The target is an adhesin biosynthesis transcription regulatory family protein from Serratia.

Target sequence: MPYQLRNAKLKPGKLTEEHFWLLIEISSMHSEKVILALKDYLVFGFTRKHVVERYGVNNGYFSLSLARLANVNKVVLKLIPYYQESHNKNQGGLTVSKN

Starting antibody Fv, with heavy chain (HC) and light chain (LC) each numbered sequentially: VH: QVQLQESGPGLVKPSETLSLTCTVSGGSSIRGVLLLGWIRQPPGKGLEWIGSIYDSESPSYNPSLKSRVTISVDTSKNQFSLKMNSMTAADTAVYYCARGPDSSQARLSGMGVSALDYWGQGTLVTVSS VL: QSALTQPPSVSGAPGQRVAISCTGSSANLGGGEPVHWYQQLPRTAPKLLIYGDDDRASGVPDRFSGSQSGTSASLVITGLQPEDEADYFCQSVDDSEDALVFGTGTKVTVL

A model of the two together, with the target as the first chain:
């Protein structure tokens, strides 16, 4: 299955906290304020207006940071076949399970 | 297990103030609930959002009702309330309280604040002279 | 503010598939906000059915499914049963007003 570009978008409130922290870890993002704003947006589903006001984060910086996480997520999706392909080869080279 | 119960008058005279209270039981404190909201439904009609309060502290209101609506929280009683001034016959409706997920549910399930997971049974409020 | 647009009614025979559309505008769904769906049986409170476009709430059978694309969302009921006769509402968030927005509602009739 090709990665799903429509699923590459990060929608507010759709991420579990574990998923969010994994994306943050890969991104090497460090600003505590923007990380908390992104968590409130992506994990808890507060609006963009709400989170930038709550944490005092610049709107433009929030947008760039969100795009950075979205790009990380997109690359992770592109990597999936390489791990599944390697796993399949180690186990006899068979069958990708479809969701 | 979580239960919401609306309480307040079933009959209000025109121009008077409606005051409703929602009591939350059977679960954790409403302090940890990300969204507490009021919704109404005129008989035979659709759902209209009245307003919400986020994290027990940040209210947001339907722009068409904003001038006459106040939502407040009393965490010590596990209650939140609706006051609506200047009632008219057009405000006759079933009034529901509702809540979104608590923070632990949101962290684990990806259920965002705006999904109304629990609803009260609703209370009919009639505005009649 | 502006309601999300739904057809007033849809109908199907037992066992059939019905679909309910939910259409927003840039003011309602323009920020990519997720859509939630509620079932309201006669004389009862609404019950959360689908959240986050496509996740089923606890206890909801898999014959209910949701999807979202562009400014529209859809609730699909397969294997339609008599107990599915109810009103269905979509709901999203208006990001600019920090406000919840409900759809106009759809009555599902089982023939």
């Amino acid at each position: 299955m090709p990665y799903q570009l429509r699923n590459a978008k990060l929608k507010p409130g759709k991420l579990t906290e574990e998923h969010f922290w994994l994306l943050i870890e890969i991104s090497s993002m460090h600003s505590e304020k923007v990380i908390l704003a992104l968590k409130d947006y992506l994990v808890f589903g507060f609006t963009r207006k709400h989170v930038v006001e709550r944490y005092g984060v610049n709107n433009g910086y929030f947008s760039l940071s969100l795009a950075r996480l979205a790009n990380v997520n997109k690359v992770v999706l592109k990597l999936i076949p390489y791990y599944q392909e390697s796993h399949n080869k180690n186990q006899g080279g068979l069958t990708v399970s479809k969701n | 297990q979580v239960q919401l119960q609306e309480s307040g008058p079933g009959l209000v005279k025109p121009s008077e103030t409606l005051s409703l209270t929602c009591t939350v039981s059977g679960g954790s404190s409403i302090r940890g609930v990300l969204l507490l909201g009021w919704i109404r439904q005129p008989p035979g009609k659709g759902l209209e959002w009245i307003g919400s309060i986020y994290d027990s502290e940040s209210p947001s209101y339907n722009p068409s009702l904003k001038s006459r609506v106040t939502i407040s929280v009393d965490t010590s009683k596990n209650q939140f309330s609706l006051k609506m001034n200047s009632m008219t016959a057009a405000d006759t409706a079933v009034y529901y309280c509702a809540r979104g997920p608590d923070s632990s549910q949101a962290r684990l399930s990806g259920m965002g604040v705006s999904a109304l997971d629990y609803w009260g049974q609703g209370t009919l409020v009639t505005v009649s002279s | 503010q502006s309601a999300l647009t739904q057809p007033p009614s849809v109908s199907g025979a037992p066992g059939q598939r019905v679909a309910i559309s939910c259409t927003g505008s840039s003011a309602n769904l323009g920020g990519g906000e997720p859509v939630h769906w509620y079932q309201q049986l006669p004389r009862t409170a609404p019950k959360l059915l689908i959240y986050g476009d496509d996740d089923r709430a606890s206890g909801v059978p898999d014959r209910f499914s949701g999807s979202q694309s562009g400014t529209s969302a859809s609730l699909v009921i397969t294997g339609l049963q008599p107990e599915d006769e109810a009103d269905y509402f979509c709901q999203s968030v208006d990001d600019s007003e920090d406000a919840l927005v409900f759809g106009t509602g759809t009555k599902v009739t089982v023939l």

All structures and binding effects described here are predicted by computation rather than measured.

The first round combines HC A106W, LC D53E and LC V93S, and is predicted to be strongly deleterious. In the parent sequence, HC A106 rests against target F44, LC D53 forms a salt bridge with target K11, and LC V93 grazes target T47. The variant cannot be placed reliably on the target. Tryptophan may be too bulky for the space beside F44, but its effect cannot be separated from the others.

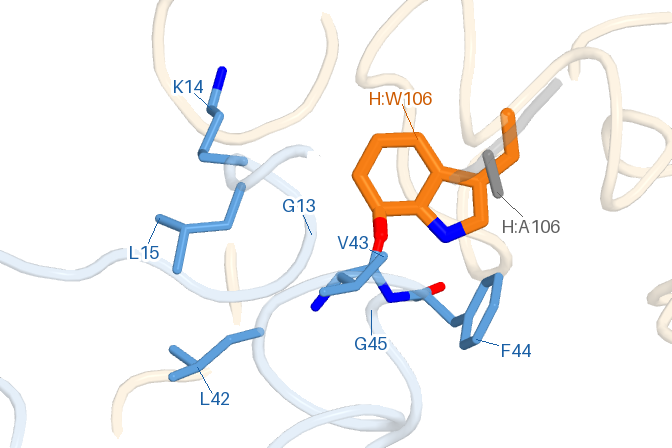
HC A106W near target V43, F44 and G45, with the old side chain gray, the new one orange and target residues blue. The close-ups each come from a single predicted structure, whose polar contacts are dashed; the description keeps to bonds found in a majority of the models.

Round 2 introduces HC S58R, S103N and G110S, with a neutral predicted result. All three positions previously only skim the target. HC R58 now hydrogen-bonds to target H50 and pairs with target E53, HC N103 lies against target F44, and HC S110 bonds to the backbone of target K14. However, LC P34 loses target P12 and LC D98 loses its hydrogen bond to H50. Gains and losses may cancel, and the parent sequence is retained.

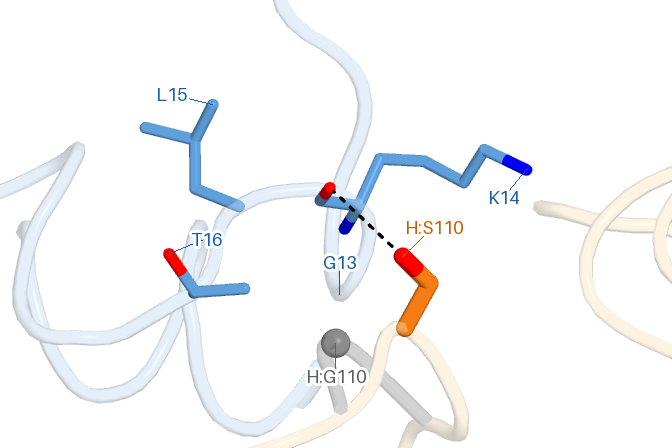
HC G110S beside target G13, K14, L15 and T16.

Round 3 tests LC D98N alone, and the modelled interface is essentially unchanged. The aspartate hydrogen-bonds to target T47 and H50, whereas the similarly shaped but uncharged asparagine keeps only the bond to T47. A negative charge appears dispensable here. The replacement is not kept.

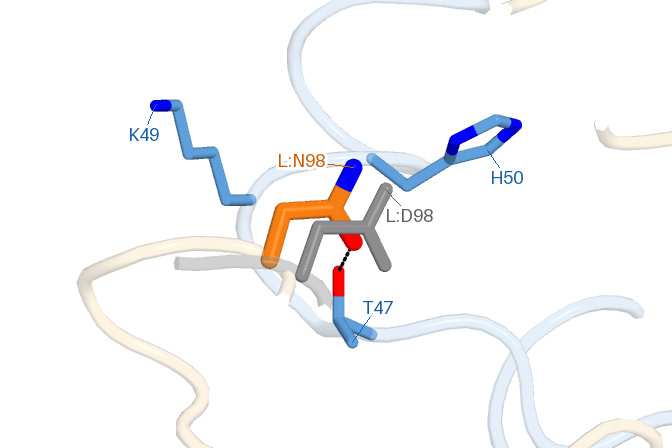
LC D98N with target T47, K49 and H50.

In round 4, LC D98N returns alongside HC D55V and V113A, and the modelled interface improves. HC position 55, in CDR-H2, trades a salt bridge with target R54 for hydrophobic contact with target F46, while nearby HC E57 takes over the salt bridge and leans on target H50. In CDR-H3, HC A113 gives up the valine's packing against target F44, G45 and F46 but preserves the backbone hydrogen bond to F44. LC N98 bonds to and nestles against target T47 and H50, and HC Y54 also reaches T47. The smaller residue at 113 may let its neighbors settle closer. This variant becomes the parent sequence.

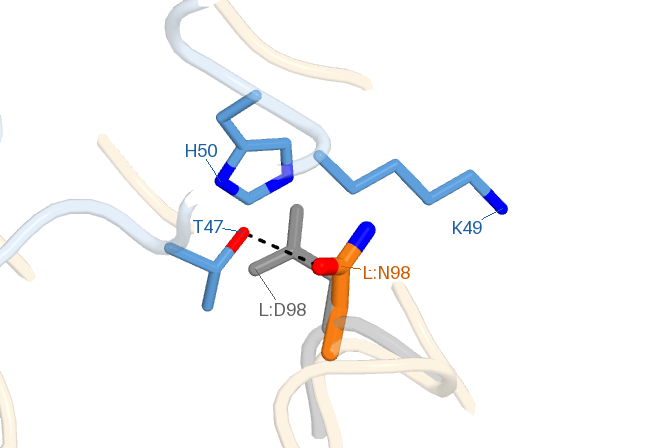
LC D98N, as modelled in round 4, beside target T47, K49 and H50.

A large predicted loss follows HC S104E, R107L and G112A in round 5. HC S104 has no lasting target contact, but HC R107 forms a salt bridge and a backbone hydrogen bond with target E17, and HC G112 bonds backbone to backbone with target G13. No dependable complex emerges, possibly because both of these CDR-H3 attachments are disturbed. The replacements are discarded.

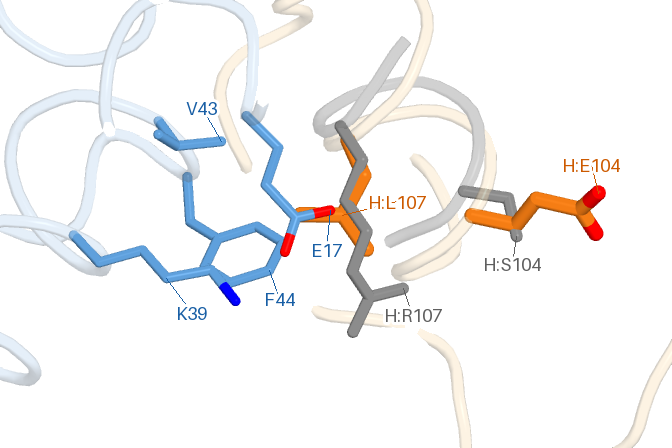
HC R107L and S104E near target E17, K39, V43 and F44.

Round 6 brings HC V55T, R107A and G112S, together computed to be highly unfavorable. The more polar HC T55 leaves target F46 and only brushes target R54. HC A107 retains the backbone bond to target E17 but loses the salt bridge and the packing against E17 and target F44. HC S112 loses the bond to target G13, perhaps because the loop needs glycine's compactness or flexibility. Any of these could contribute, and none is kept.

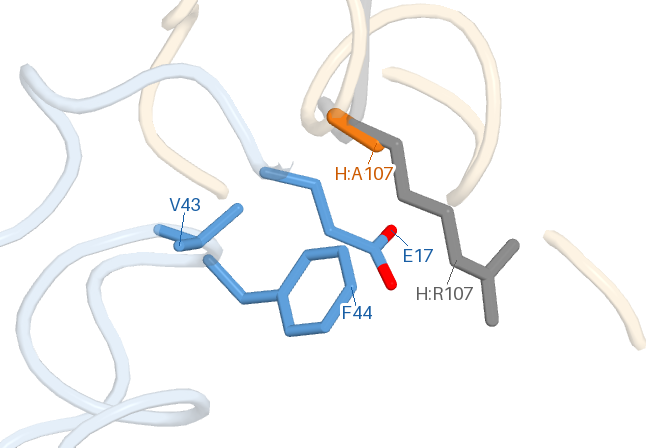
HC R107A facing target E17, V43 and F44.

Round 7 makes the single replacement HC R107L, and the modelled interface deteriorates sharply. Leucine still lies against target E17 and F44, but the salt bridge and backbone bond to E17 disappear, and LC D53 no longer packs against target K11. Hydrophobic bulk seems insufficient here: arginine offers both an aliphatic stem for packing and a positive tip for the glutamate. The parent sequence keeps HC R107.

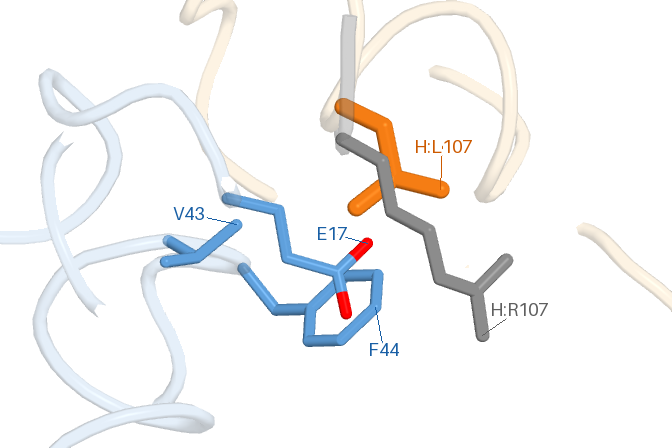
HC R107L alongside target E17, V43 and F44.

HC R107S, S109L and A113P, the replacements of round 8, are predicted to be severely deleterious and are dropped. The binding arrangement is too uncertain to assign new contacts. Serine cannot reproduce the arginine's salt bridge with target E17, and proline lacks a backbone NH, which could compromise the bond from HC position 113 to target F44. The effect of enlarging HC S109, previously just within reach of target T16, is unresolved.

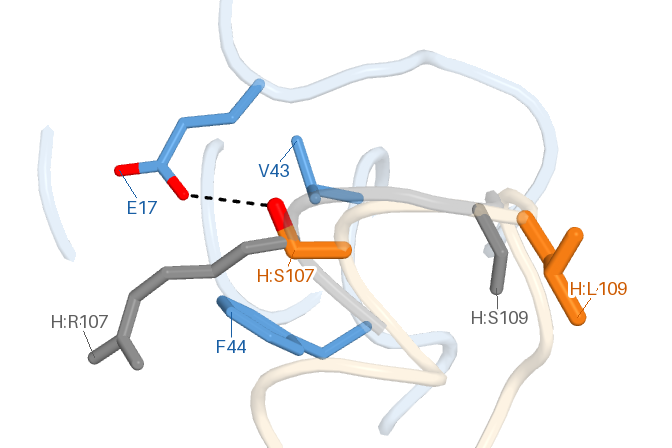
HC R107S and S109L near target E17, V43 and F44.

Round 9 joins HC L34E with LC D53R and N98S, giving a large predicted loss. The variant finds no trustworthy position on the target, and the parent sequence stands. HC L34 had rested on target F44 and F46, a poor environment for a carboxylate. An arginine at LC 53 would face the like charge of target K11, and serine at LC 98 may be too short to span target T47 and H50.

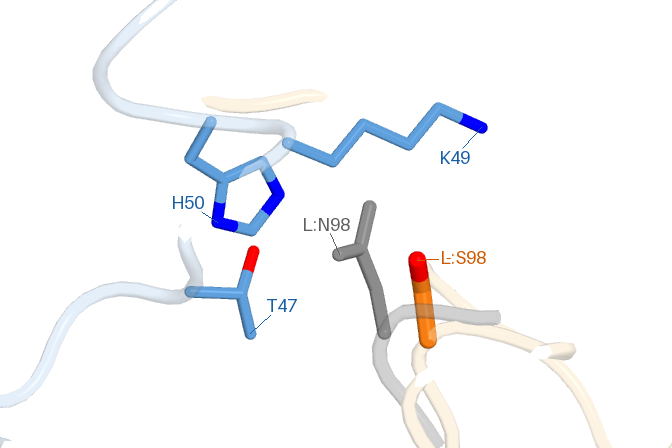
LC N98S overlaid on the earlier design's pose, with target T47, K49 and H50.

In round 10, LC G31A is predicted to be neutral and is not adopted. Neither residue makes a steady target contact from this CDR-L1 position, which may explain why a methyl group is tolerated. Elsewhere, LC N98 gains contact with target K49, while HC L34 loses target F46 and HC Y54 loses target T47.

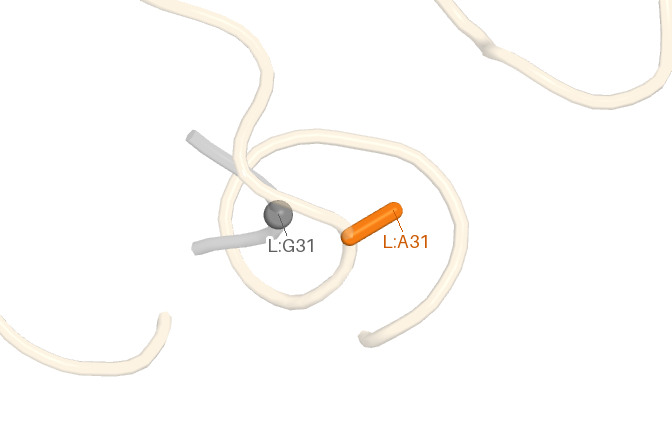
LC G31A, with no target residue close enough to be drawn.

Round 11 restores the original valine through HC A113V, which is computed to be strongly unfavorable. The backbone bond to target F44 persists, valine again presses against target F44, G45 and F46, and HC E57 gains a hydrogen bond to target H50. Yet HC L34 and V55 both lose F46, and HC Y54 loses target T47. The branched side chain appears to make its contacts at its neighbors' expense, suggesting that alanine contributed to the round 4 gain. Alanine stays.

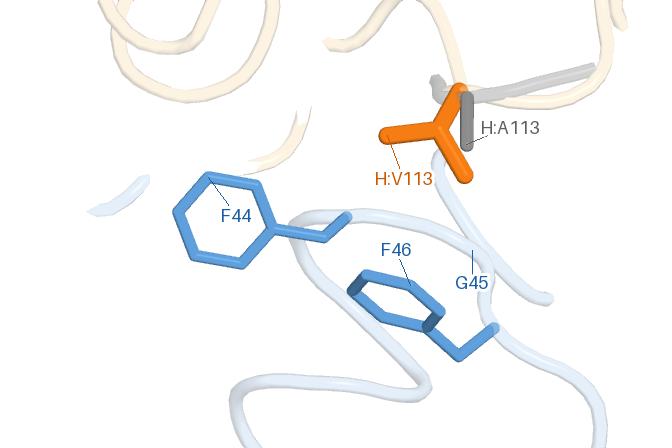
HC A113V against target F44, G45 and F46.

With HC S103G, HC A106S and LC G52R in round 12, the modelled interface deteriorates greatly, and no reliable complex is obtained. HC S103 had grazed target F44 and HC A106 had rested against it, so these replacements may weaken the cover over that ring. LC G52, whose backbone bonds to target K14, acquires a large positive side chain near that lysine. The individual effects are unknown, and the set is rejected.

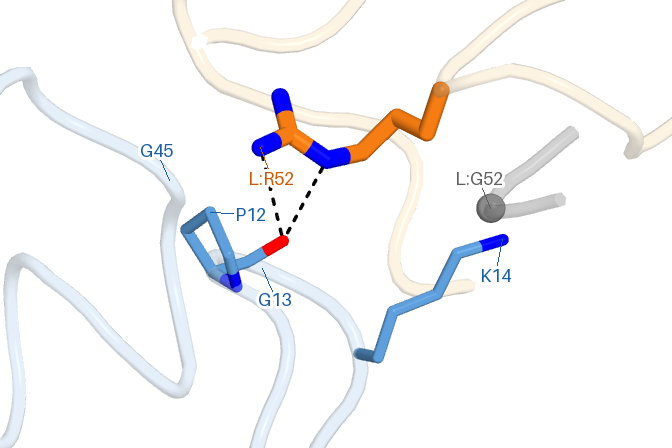
LC G52R near target P12, G13, K14 and G45.

Round 13 combines HC A113T with LC G30I and N98D, for a predicted loss. Threonine, branched like valine, loses the backbone bond to target F44. LC D98 still touches target T47 but no longer hydrogen-bonds to it or to target H50. LC I30 and E33 gain backbone bonds to target K11, while LC D55 loses its salt bridge with target K14. The new bonds apparently fail to compensate, and the parent sequence is unchanged.

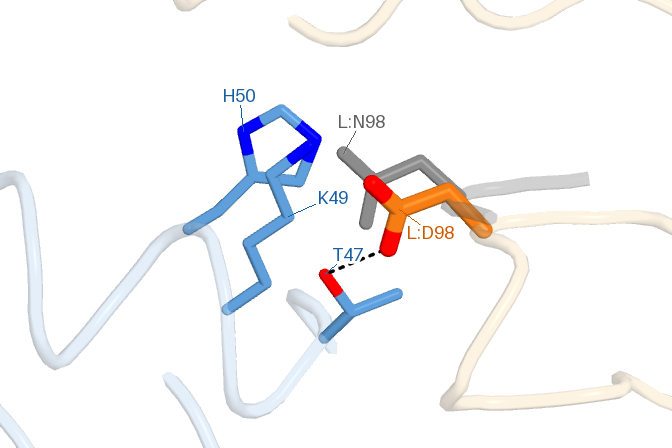
LC N98D next to target T47, K49 and H50.

The lone replacement in round 14, HC Y54N, is predicted to be deleterious. Tyrosine spans target F46, T47 and H50, whereas asparagine reaches only F46. HC A113 gains contact with F46, but HC L34 and V55 lose it, and LC N98 loses its bond to H50. The broad aromatic ring seems to support this whole patch, and it is retained.

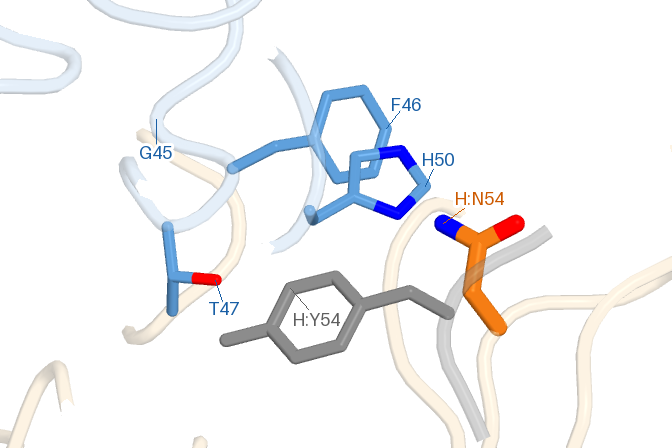
HC Y54N with target G45, F46, T47 and H50.

Round 15 introduces HC S103Y, which is predicted to be beneficial. Where serine scarcely reaches target F44, tyrosine packs against it, and LC D95 also gains contact with target T47. Asparagine reached F44 in round 2 without a net gain, though amid other replacements. An aromatic ring plausibly offers the phenylalanine a broader nonpolar surface. The variant becomes the parent sequence.

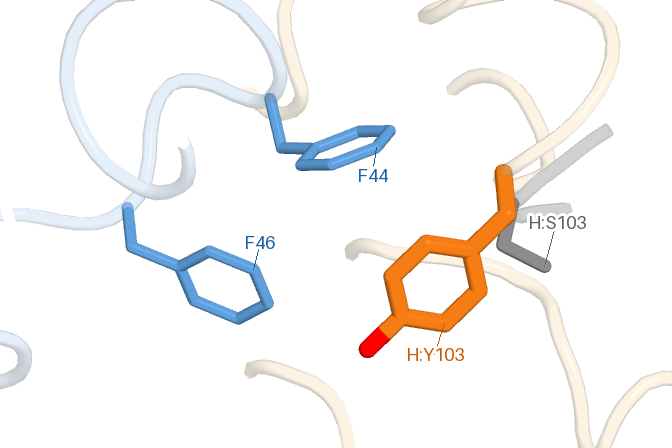
HC S103Y beside target F44 and F46.

In round 16, HC S58L, HC G112A and LC E33M are computed to be unfavorable. HC L58 newly meets target H50, and LC M33 lies against target P12 and T47, where the glutamate made only marginal contacts. However, HC A112 loses the backbone bond to target G13, as serine did earlier. CDR-H2 contacts also shift: HC S56 engages H50 and target R54, while HC Y54, V55 and E57 lose packing against target T47, F46 and H50, respectively. These losses may outweigh the additions, and the set is discarded.

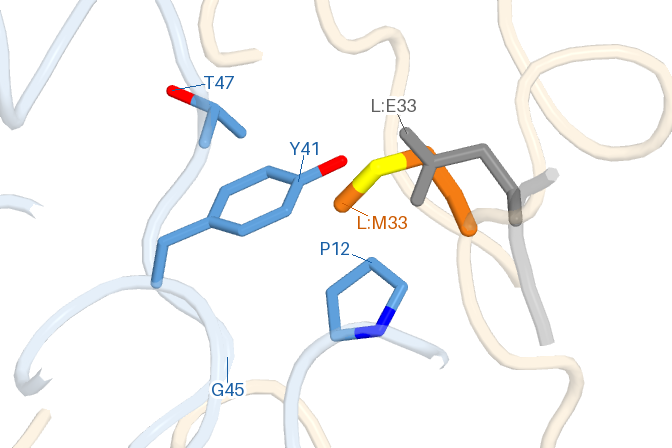
LC E33M near target P12, Y41, G45 and T47.

Round 17 applies HC Y103S, HC S109G and LC N98D, and the modelled interface deteriorates. HC S103 again only skims target F44, and HC G109 gives up a faint contact with target T16. LC D98 hydrogen-bonds to target T47 and H50 without the asparagine's close packing, while HC L34 and V55 lose target F46. Undoing round 15 probably explains part of the decline. The parent sequence is kept.

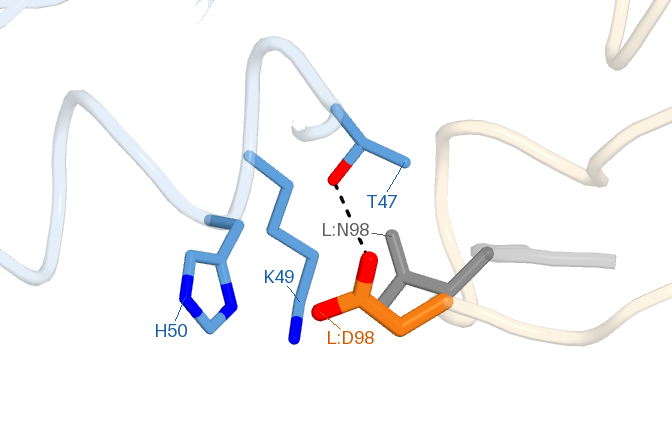
LC N98D, as modelled in round 17, with target T47, K49 and H50.

Round 18 makes HC Y54T, HC G112E and LC P34G, producing a large predicted loss and no credible bound arrangement. The set removes the ring spanning target F46, T47 and H50, puts a charged side chain where glycine bonds to target G13, and takes away the proline resting on target P12. Each is a plausible cause, and none is carried forward.

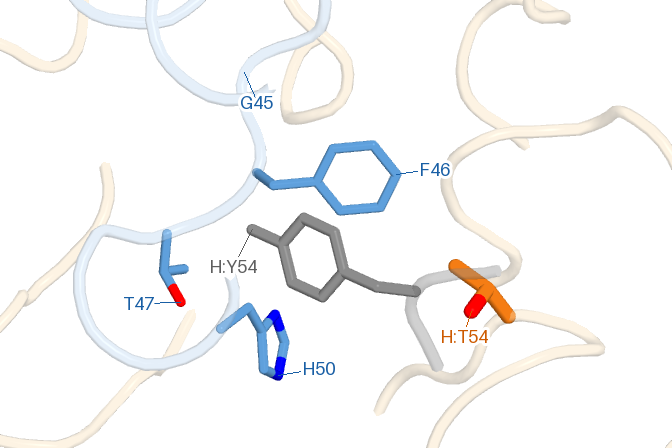
HC Y54T overlaid on the earlier design's pose, with target G45, F46, T47 and H50.

The best design is therefore the round 15 variant, carrying HC D55V, S103Y and V113A with LC D98N. It is predicted to be far better than the starting antibody, and its interface is modelled with confidence.

Final sequence: VH: QVQLQESGPGLVKPSETLSLTCTVSGGSSIRGVLLLGWIRQPPGKGLEWIGSIYVSESPSYNPSLKSRVTISVDTSKNQFSLKMNSMTAADTAVYYCARGPDYSQARLSGMGASALDYWGQGTLVTVSS VL: QSALTQPPSVSGAPGQRVAISCTGSSANLGGGEPVHWYQQLPRTAPKLLIYGDDDRASGVPDRFSGSQSGTSASLVITGLQPEDEADYFCQSVDDSENALVFGTGTKVTVL

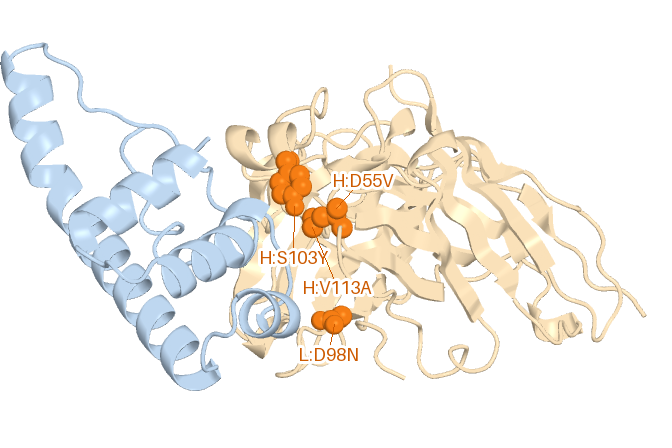
The final complex, with the target pale blue, the binder pale orange and side chains that differ from the start shown as orange spheres.

For this target, the predictions favor nonpolar cover over its F44 and F46, supplied by HC L34, V55 and A106 and by tyrosines at HC 54 and 103. They favor arginine at HC 107 to pair with target E17, and a small alanine at HC 113, which bonds to the backbone of F44 while apparently leaving its neighbors room. Glycine at HC 112 preserves the backbone bond to target G13, although its replacements were never tested alone.

Around this core, the favored design meets positive target residues with acidic ones: LC D53 at K11, LC D54 and D55 at K14, and HC E57 at R54. LC P34 covers target P12, LC D95 engages target T47 and R48, and LC 98 offers hydrogen bonds to target T47 and H50, with no isolated advantage for asparagine over aspartate. The predictions argue against removing the charge at HC 107, branching at HC 113 and shrinking the tyrosines. More tentatively, they disfavor side chains at HC 112, positive residues facing the target's lysines, and peripheral contacts gained at the cost of those in the core.